Target, the small ribosomal subunit protein uS9 from Bacteria: MAATNTNYGTGRRKSAVARVWIQPGEGKITINGREFAHYLGRPVLEILVKSPLVHLGMEGRWDVKATTKGGGITGQAGAIKLGISRALVEYDETLRKELRAGGFLTRDPRIKERKKYGRKKARRGFQFVKR

Starting binder, a nanobody numbered sequentially along its chain: QVQLVESGGGSVQAGGSLRLSCAASGVTSSILDMGWFRQAPGKQREFVAAISGLKGQTYYADSVKGRFTITRDNAKNTMYLQMDSLKPEDTAVYYCNALERISPGSSKDYWGQGTQVTVSS

The two are predicted to dock like this:
Amino acid sequence: MAATNTNYGTGRRKSAVARVWIQPGEGKITINGREFAHYLGRPVLEILVKSPLVHLGMEGRWDVKATTKGGGITGQAGAIKLGISRALVEYDETLRKELRAGGFLTRDPRIKERKKYGRKKARRGFQFVKR
Amino acid sequence: QVQLVESGGGSVQAGGSLRLSCAASGVTSSILDMGWFRQAPGKQREFVAAISGLKGQTYYADSVKGRFTITRDNAKNTMYLQMDSLKPEDTAVYYCNALERISPGSSKDYWGQGTQVTVSS
Repeated sequence: MAATNTNYGTGRRKSAVARVWIQPGEGKITINGREFAHYLGRPVLEILVKSPLVHLGMEGRWDVKATTKGGGITGQAGAIKLGISRALVEYDETLRKELRAGGFLTRDPRIKERKKYGRKKARRGFQFVKR
Repeated sequence: QVQLVESGGGSVQAGGSLRLSCAASGVTSSILDMGWFRQAPGKQREFVAAISGLKGQTYYADSVKGRFTITRDNAKNTMYLQMDSLKPEDTAVYYCNALERISPGSSKDYWGQGTQVTVSS
């Protein structure tokens, strides 16, 4: 009867693969058994990994455990980001729409800009050119 | 505004039981994830248990698994923590917590004032 104590998601970015487990907690993040800031070594990657939680206003409320294989550290951070996003959807399906709109549920973040606009023709309907 | 009121704390001997309640008021049409945290003197507040608003899925800290049970009455917006086999290390102020999702990209934390649990050896 020990209730499910984690929610799970996987992510990929380039050749990096991540497996991610989340549970309510105090905001601890570990990657491959190490504290995430120490593992990543760069503040920009720390921000990237936390971004799904920050987007939802849930920073500091989830403990995250991740394991990664392959790729470089930047690819691994992207894979973990996607994995966290998928674990959050497993936790609460109503988060899917918000996470998808922010581009958190794609392997390639460039795709989020195309999906946000729906299609280039919609923007073209305004006689304007983005700089 | 969500307001949280805890009750049910007190003193018991080791091995005893207590049941905490947390009533939430001011909840309108939002999903409310609820949980318990505790803080012993001189220590950081730590997670105890949670129950999700949508699925009712329960989560427990390792230190309380098998001894504590969280439940929720959605009609009353009231959460309960049954604490069995209590140990002196469970002594702490227990805080009810709720996370309200107000709108996309917006969540708001609410905390109760706390209820004391004291477990004597």

Every structure and every binding outcome below is computed from models, not measured, so read each one as a prediction.

### Round 1: G105R

Q: The baseline is the best design so far, which here means the starting nanobody. Residue 105 sits in CDR3. Could you say whether, after G105R, the binder attaches to the target better than before?

A: Yes, it is predicted to attach better. Gly105 has no side chain and offers only a backbone hydrogen bond to the target's Glu98. Arg105 forms a salt bridge with Glu98, packs against it, and also packs on and hydrogen-bonds to the target's His55. Nearby, the binder's Gln57 gains a hydrogen bond to the backbone of the target's Thr6, while Tyr59 picks up Gln23 and lets go of Tyr91. The likely reason is charge: a long, positive side chain suits acidic Glu98. G105R joins the baseline.

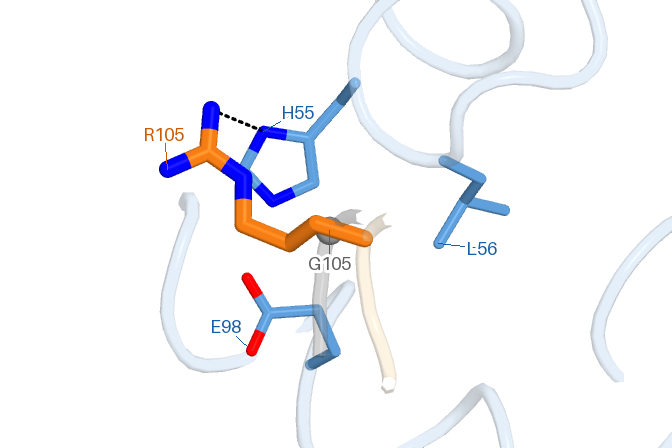
G105R in close-up, with the old residue in gray, the new side chain in orange and the target's His55, Leu56 and Glu98 in blue. Only one of the repeated predictions is pictured each time, with dashes for its possible hydrogen bonds; a bond that most other predictions lack is treated as absent in the text.

### Round 2: R101H and R105S

Q: I'm deciding whether to order the variant that carries R101H and R105S, both in CDR3. Does it bind the target better or worse than the baseline?

A: Worse; binding is predicted to drop sharply. In the baseline, Arg101 holds the target's Asp92 in a salt bridge and packs on Leu95, and Arg105 grips His55 and Glu98. His101 only grazes Met58, and Ser105 only brushes His55. Gln57 also loses its bond to the backbone of Thr6. Both new side chains are shorter, and probably neither can replace the charge contacts of an arginine. The mutations came together, so their shares of the loss can't be separated. The baseline stays.

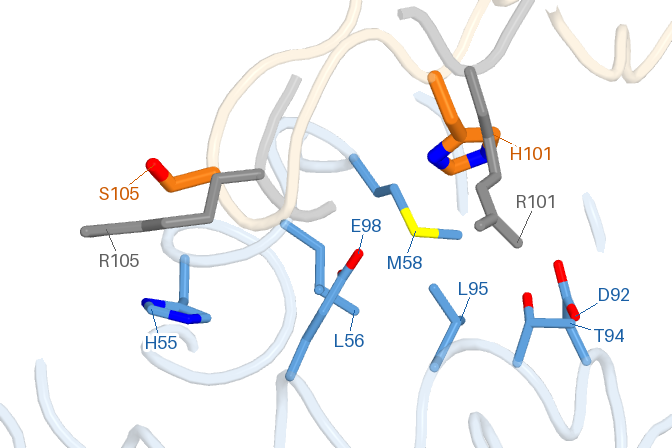
R101H and R105S in close-up, with the target's His55, Leu56, Met58, Asp92, Thr94, Leu95 and Glu98.

### Round 3: R105V

Q: Does R105V, a single mutation in CDR3, undermine what the baseline already does well against the target?

A: Yes, it is predicted to undermine it, and binding gets worse. Arg105 pairs with Glu98 through a salt bridge and reaches His55 as well. Val105 still packs on Glu98 but loses the salt bridge and His55, and Tyr59 drops its contact with Gln23. The inference is that a small, uncharged side chain has little to offer an acidic residue. Arg105 stays in the baseline.

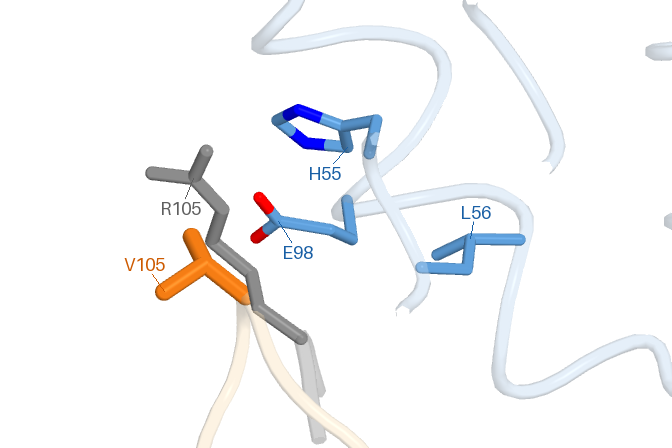
R105V in close-up, with the target's His55, Leu56 and Glu98.

### Round 4: L54A and Q57R

Q: Two mutations in CDR2 arrive together, L54A and Q57R. Does the binder now attach to the target better than before?

A: No, it is predicted to attach far less well. Leu54 packs on the target's Asp92, whereas Ala54 makes no steady contact. Gln57 hydrogen-bonds to Asn7 and to the backbone of Thr6; Arg57 gives up both for a salt bridge with Glu90. Elsewhere, Asp33 loses its hydrogen bond to Tyr91, and Lys55 loses its bond to the backbone of Glu90. The new salt bridge probably doesn't repay those losses, but the pair can't show which mutation is responsible. Neither is kept.

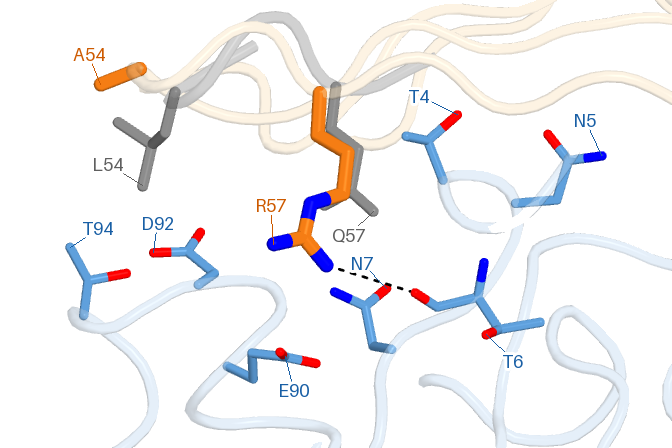
L54A and Q57R in close-up, with the target's Thr4, Asn5, Thr6, Asn7, Glu90, Asp92 and Thr94.

### Round 5: Q57E

Q: Suppose I order the Q57E variant, changed only at this CDR2 position. Should I expect better or worse binding than the baseline?

A: Worse, and by a large predicted margin. Gln57 hydrogen-bonds to the target's Asn7 and to the backbone of Thr6. Glu57 keeps neither bond and merely skims Asn5 and Asn7, while Tyr59 stops packing on Asn7. Glutamate is close to glutamine in size, so the added negative charge, rather than a change of shape, is the likelier cause. Gln57 stays.

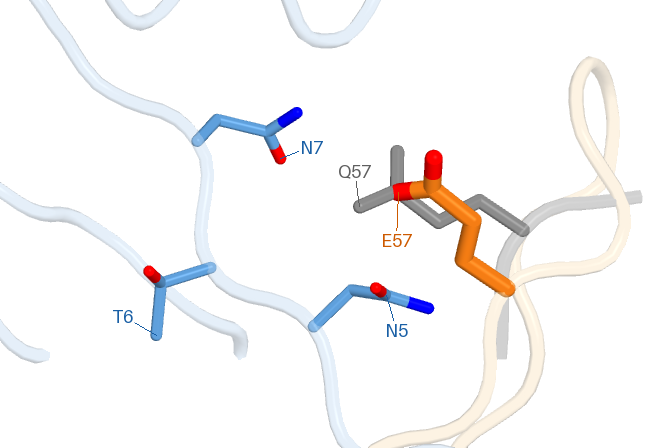
Q57E in close-up, with the target's Asn5, Thr6 and Asn7.

### Round 6: R105M and D109W

Q: Do R105M and D109W, both in CDR3, undermine the baseline's hold on the target?

A: Yes, the predicted binding is worse. Met105 still packs on His55 but loses its hydrogen bond, along with all contact with Glu98. Asp109 forms a salt bridge with the target's Arg61; Trp109 packs on that arginine instead. Gln57 again loses the backbone of Thr6. Both mutations trade a charged partner for an uncharged one, which probably costs binding, though the pair doesn't reveal how much each contributes. The baseline is unchanged.

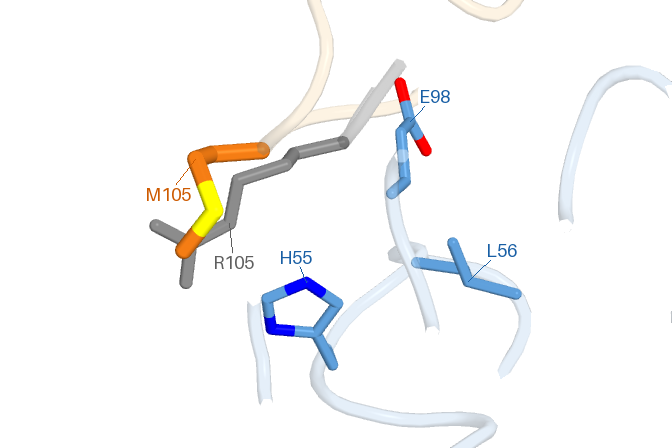
R105M in close-up, with the target's His55, Leu56 and Glu98.

### Round 7: S52G

Q: Ser52 lies in CDR2. With S52G in place, is the binder's grip on the target better than before?

A: No, it is predicted to be worse. The direct contacts hardly explain this, since residue 52 only lightly touches the target's Tyr91 before and after. The changes lie around it: Leu32 and Tyr59 now pack on Tyr91, but Gln57 loses its hydrogen bonds to Thr6 and Asn7, and Tyr59 leaves Gln23. Those lost polar contacts may outweigh the gains. Ser52 stays.

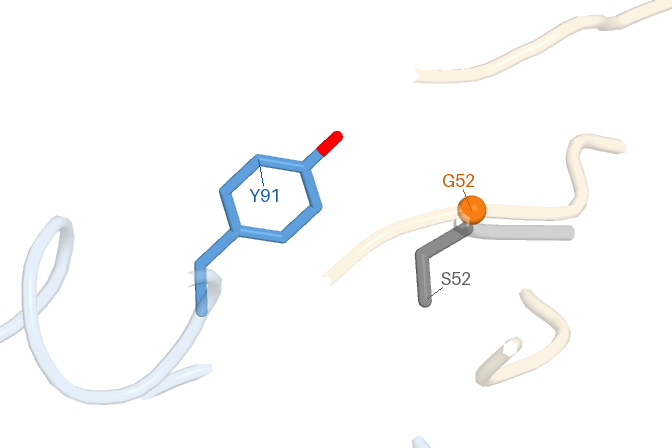
S52G in close-up, with the target's Tyr91.

### Round 8: R101W

Q: I'm weighing up the R101W variant, a single CDR3 mutation. Better or worse than the baseline?

A: Worse, with a large predicted drop. Arg101 forms a salt bridge with the target's Asp92 and packs on Leu95. The model can't place Trp101 reliably, so its new contacts shouldn't be read closely. What is certain is that tryptophan is bulky and carries no positive charge, so it can't restore the salt bridge, and that is the probable reason for the loss. Arg101 stays.

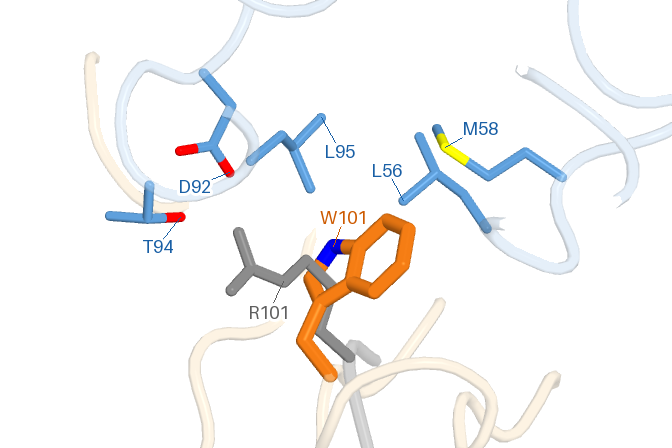
R101W in close-up, with the target's Leu56, Met58, Asp92, Thr94 and Leu95.

### Round 9: D33N and L54A

Q: D33N in CDR1 comes with L54A in CDR2. Does the pair undermine what the baseline does well?

A: No, it builds on it, and binding is predicted to improve. Asn33 keeps the hydrogen bond to the target's Tyr91, though not the packing. Ala54 only grazes Asp92, where Leu54 packed. Around them, Leu32 packs on Met58, Phe47 on Glu26 and Tyr59 on Tyr91, while Gln57 loses the backbone of Thr6. One plausible reason is that Asn33 removes a negative charge near acidic Glu90 and Asp92. Still, the mutations were tried together, so neither earns the credit alone. Both join the baseline.

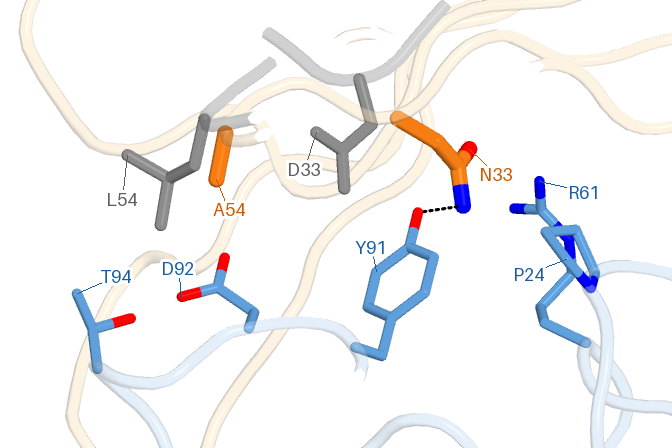
D33N and L54A in close-up, with the target's Pro24, Arg61, Tyr91, Asp92 and Thr94.

### Round 10: S107A

Q: Residue 107 is in CDR3. Does the binder attach better once S107A is added?

A: Yes, the prediction is better binding. That may surprise, because Ser107's side chain hydrogen-bonds to the backbone of the target's Leu56, and Ala107 can only brush Leu56, Gly57 and Met58. In exchange, Arg105 gains a backbone-to-backbone hydrogen bond with Gly57. That new bond probably helps offset the lost one, though the contacts don't fully explain a net gain. S107A joins the baseline.

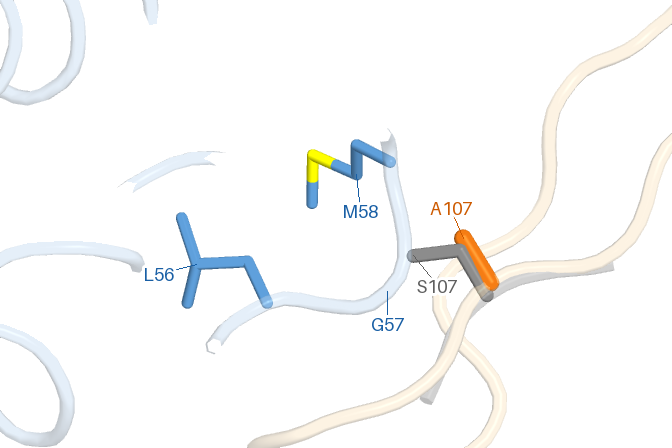
S107A in close-up, with the target's Leu56, Gly57 and Met58.

### Round 11: A54N

Q: If I order the A54N variant, which alters CDR2 again, does it bind better or worse than the baseline?

A: Neither; it is predicted to bind about the same. Ala54 grazes Asp92, and Asn54 lightly touches Tyr91, Asp92 and Glu93 without settling on any of them. Tyr59 gains packing on Thr6, but Thr58 loses its backbone hydrogen bond to Asn5. The larger, polar side chain seems to find no firm partner here. Ala54 is kept.

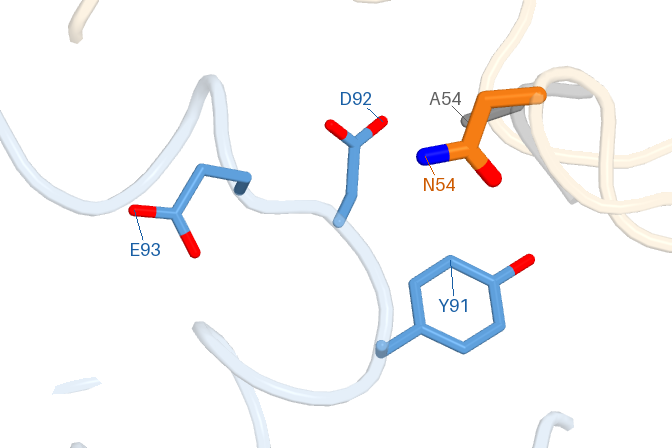
A54N in close-up, with the target's Tyr91, Asp92 and Glu93.

### Round 12: L99I and R105I

Q: Do L99I and R105I, both in CDR3, undermine the baseline?

A: Yes, and severely, according to the prediction. Residue 99 packs on the target's Arg61 either way. Arg105 now packs on His55 and Glu98 and shares a backbone hydrogen bond with Gly57; Ile105 keeps only His55. Phe47 also loses Glu26, Arg101 loses Leu95, and Ser106 loses its backbone bond with Leu56. An uncharged residue facing Glu98 is a likely contributor, but the pair leaves the role of L99I open. The baseline stays.

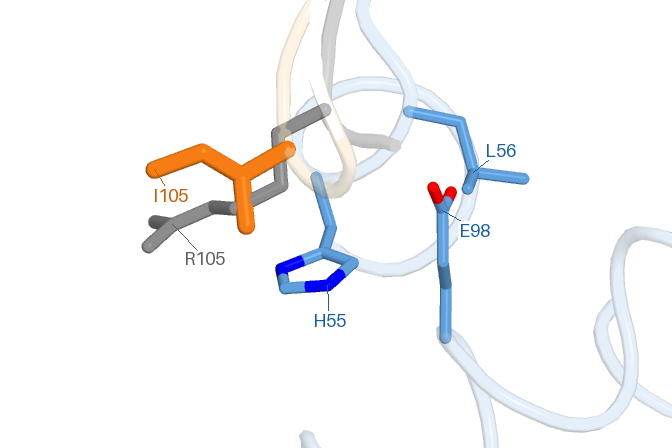
R105I in close-up, with the target's His55, Leu56 and Glu98.

### Round 13: T58S and S106A

Q: T58S in CDR2 is paired with S106A in CDR3. Is attachment to the target better than before?

A: No, it is predicted to be about as before. Residue 58 keeps its backbone hydrogen bond to the target's Asn5, and residue 106 keeps its backbone bond with Leu56. Lys55 gains a salt bridge with Glu90, without a visible benefit overall. Both positions work through their backbones, which probably explains why these small side-chain changes matter little. Neither is carried forward.

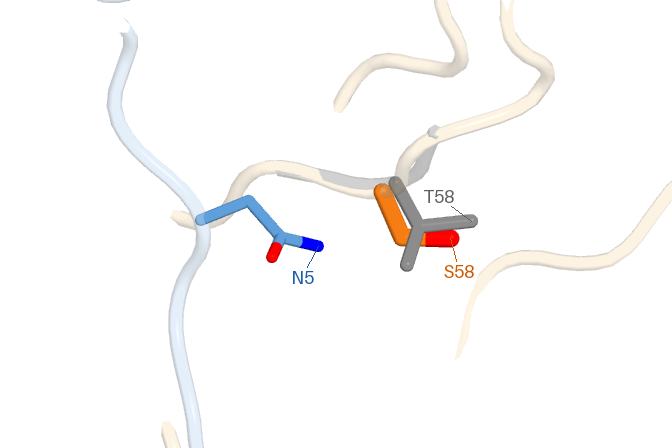
T58S in close-up, with the target's Asn5.

### Round 14: T28L and S106R

Q: Would a variant with T28L in CDR1 and S106R in CDR3 bind better or worse than the baseline?

A: Neither; the predicted binding is about the same. Residue 28 has no steady contact with the target before or after. Arg106 loses the backbone bond with Leu56 and only skims Leu56 and Gly57, while Lys55 gains a salt bridge with Glu90. That gain may balance the loss. The baseline stays.

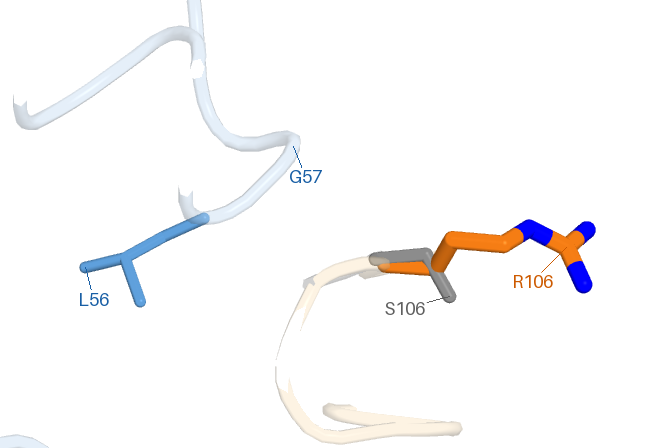
S106R in close-up, with the target's Leu56 and Gly57.

### Round 15: S106E

Q: Does S106E, on its own in CDR3, undermine the baseline?

A: No, it is predicted to keep pace. Glu106 loses the backbone hydrogen bond with Leu56 and lightly touches Leu56 and Gly57, much as arginine did. Opposite charges give the same result here, so the side chain at 106 probably meets little that is sensitive to charge. Ser106 is kept.

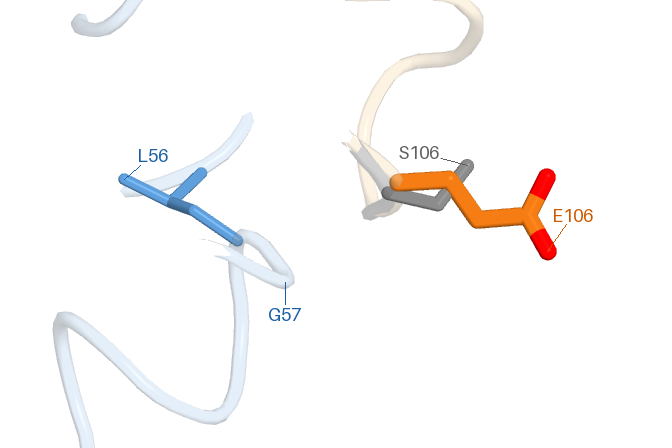
S106E in close-up, with the target's Leu56 and Gly57.

### Round 16: R101M

Q: R101M puts a flexible, uncharged side chain in CDR3. Does the binder attach better than before?

A: No, it is predicted to attach less well. In this baseline, Arg101 hydrogen-bonds to the backbone of the target's Thr94 and packs on Leu95. Met101 packs on Leu56 and Met58 instead, while Leu32 reaches Asp92 and Ala107 packs on Met58. The added packing probably can't make up for the lost polar contact. Arg101 stays.

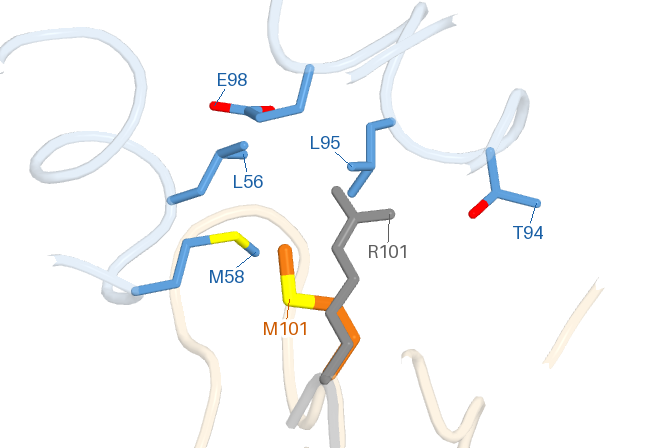
R101M in close-up, with the target's Leu56, Met58, Thr94, Leu95 and Glu98.

### The final design

The best design overall carries G105R, D33N, L54A and S107A, and is predicted to bind far better than the starting nanobody: QVQLVESGGGSVQAGGSLRLSCAASGVTSSILNMGWFRQAPGKQREFVAAISGAKGQTYYADSVKGRFTITRDNAKNTMYLQMDSLKPEDTAVYYCNALERISPRSAKDYWGQGTQVTVSS

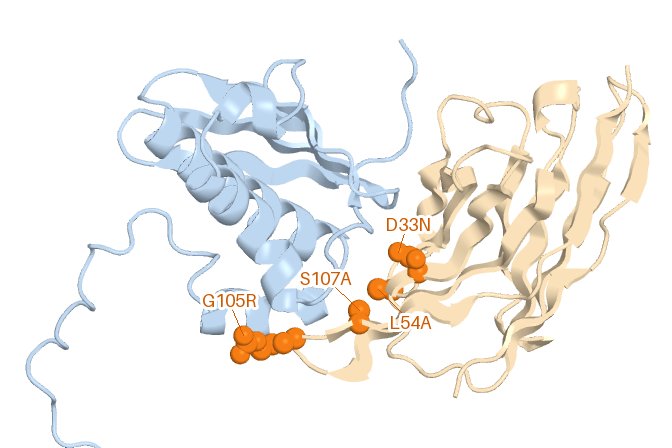
The whole final complex, with the target in pale blue, the binder in pale orange and the side chains that differ from the start as orange spheres.

### What this target wants from a binder

Q: Which positions carry the interface, what does each need, and what should be avoided?

A: The predictions favor arginine at 105, facing the target's Glu98 and His55: glycine, valine and, within pairs, serine, methionine and isoleucine all fare worse. They also favor arginine at 101, near Asp92, Thr94 and Leu95, where tryptophan and methionine each fail alone and histidine fails in a pair.

In CDR2, Tyr59 packs across Asn5, Asn7, Gln23, Pro24 and Tyr91, and Lys55 holds the backbone of Glu90. Position 57 favors neutral glutamine over glutamate, and perhaps over arginine, which was tried only in a pair. Its value may lie partly outside direct contact, since the final model shows no steady contact there. Ser52 is better kept than cut to glycine.

Asparagine at 33 with alanine at 54 works as a pair, though their separate effects are unknown; asparagine at 54 adds nothing. Alanine suits 107. Position 106 tolerates varied side chains. Asp109 pairs with Arg61, and its replacement was tested only alongside another mutation.

Above all, avoid giving up the positive charges that face this acidic surface, and be wary of adding negative ones beside Asn5 and Asn7.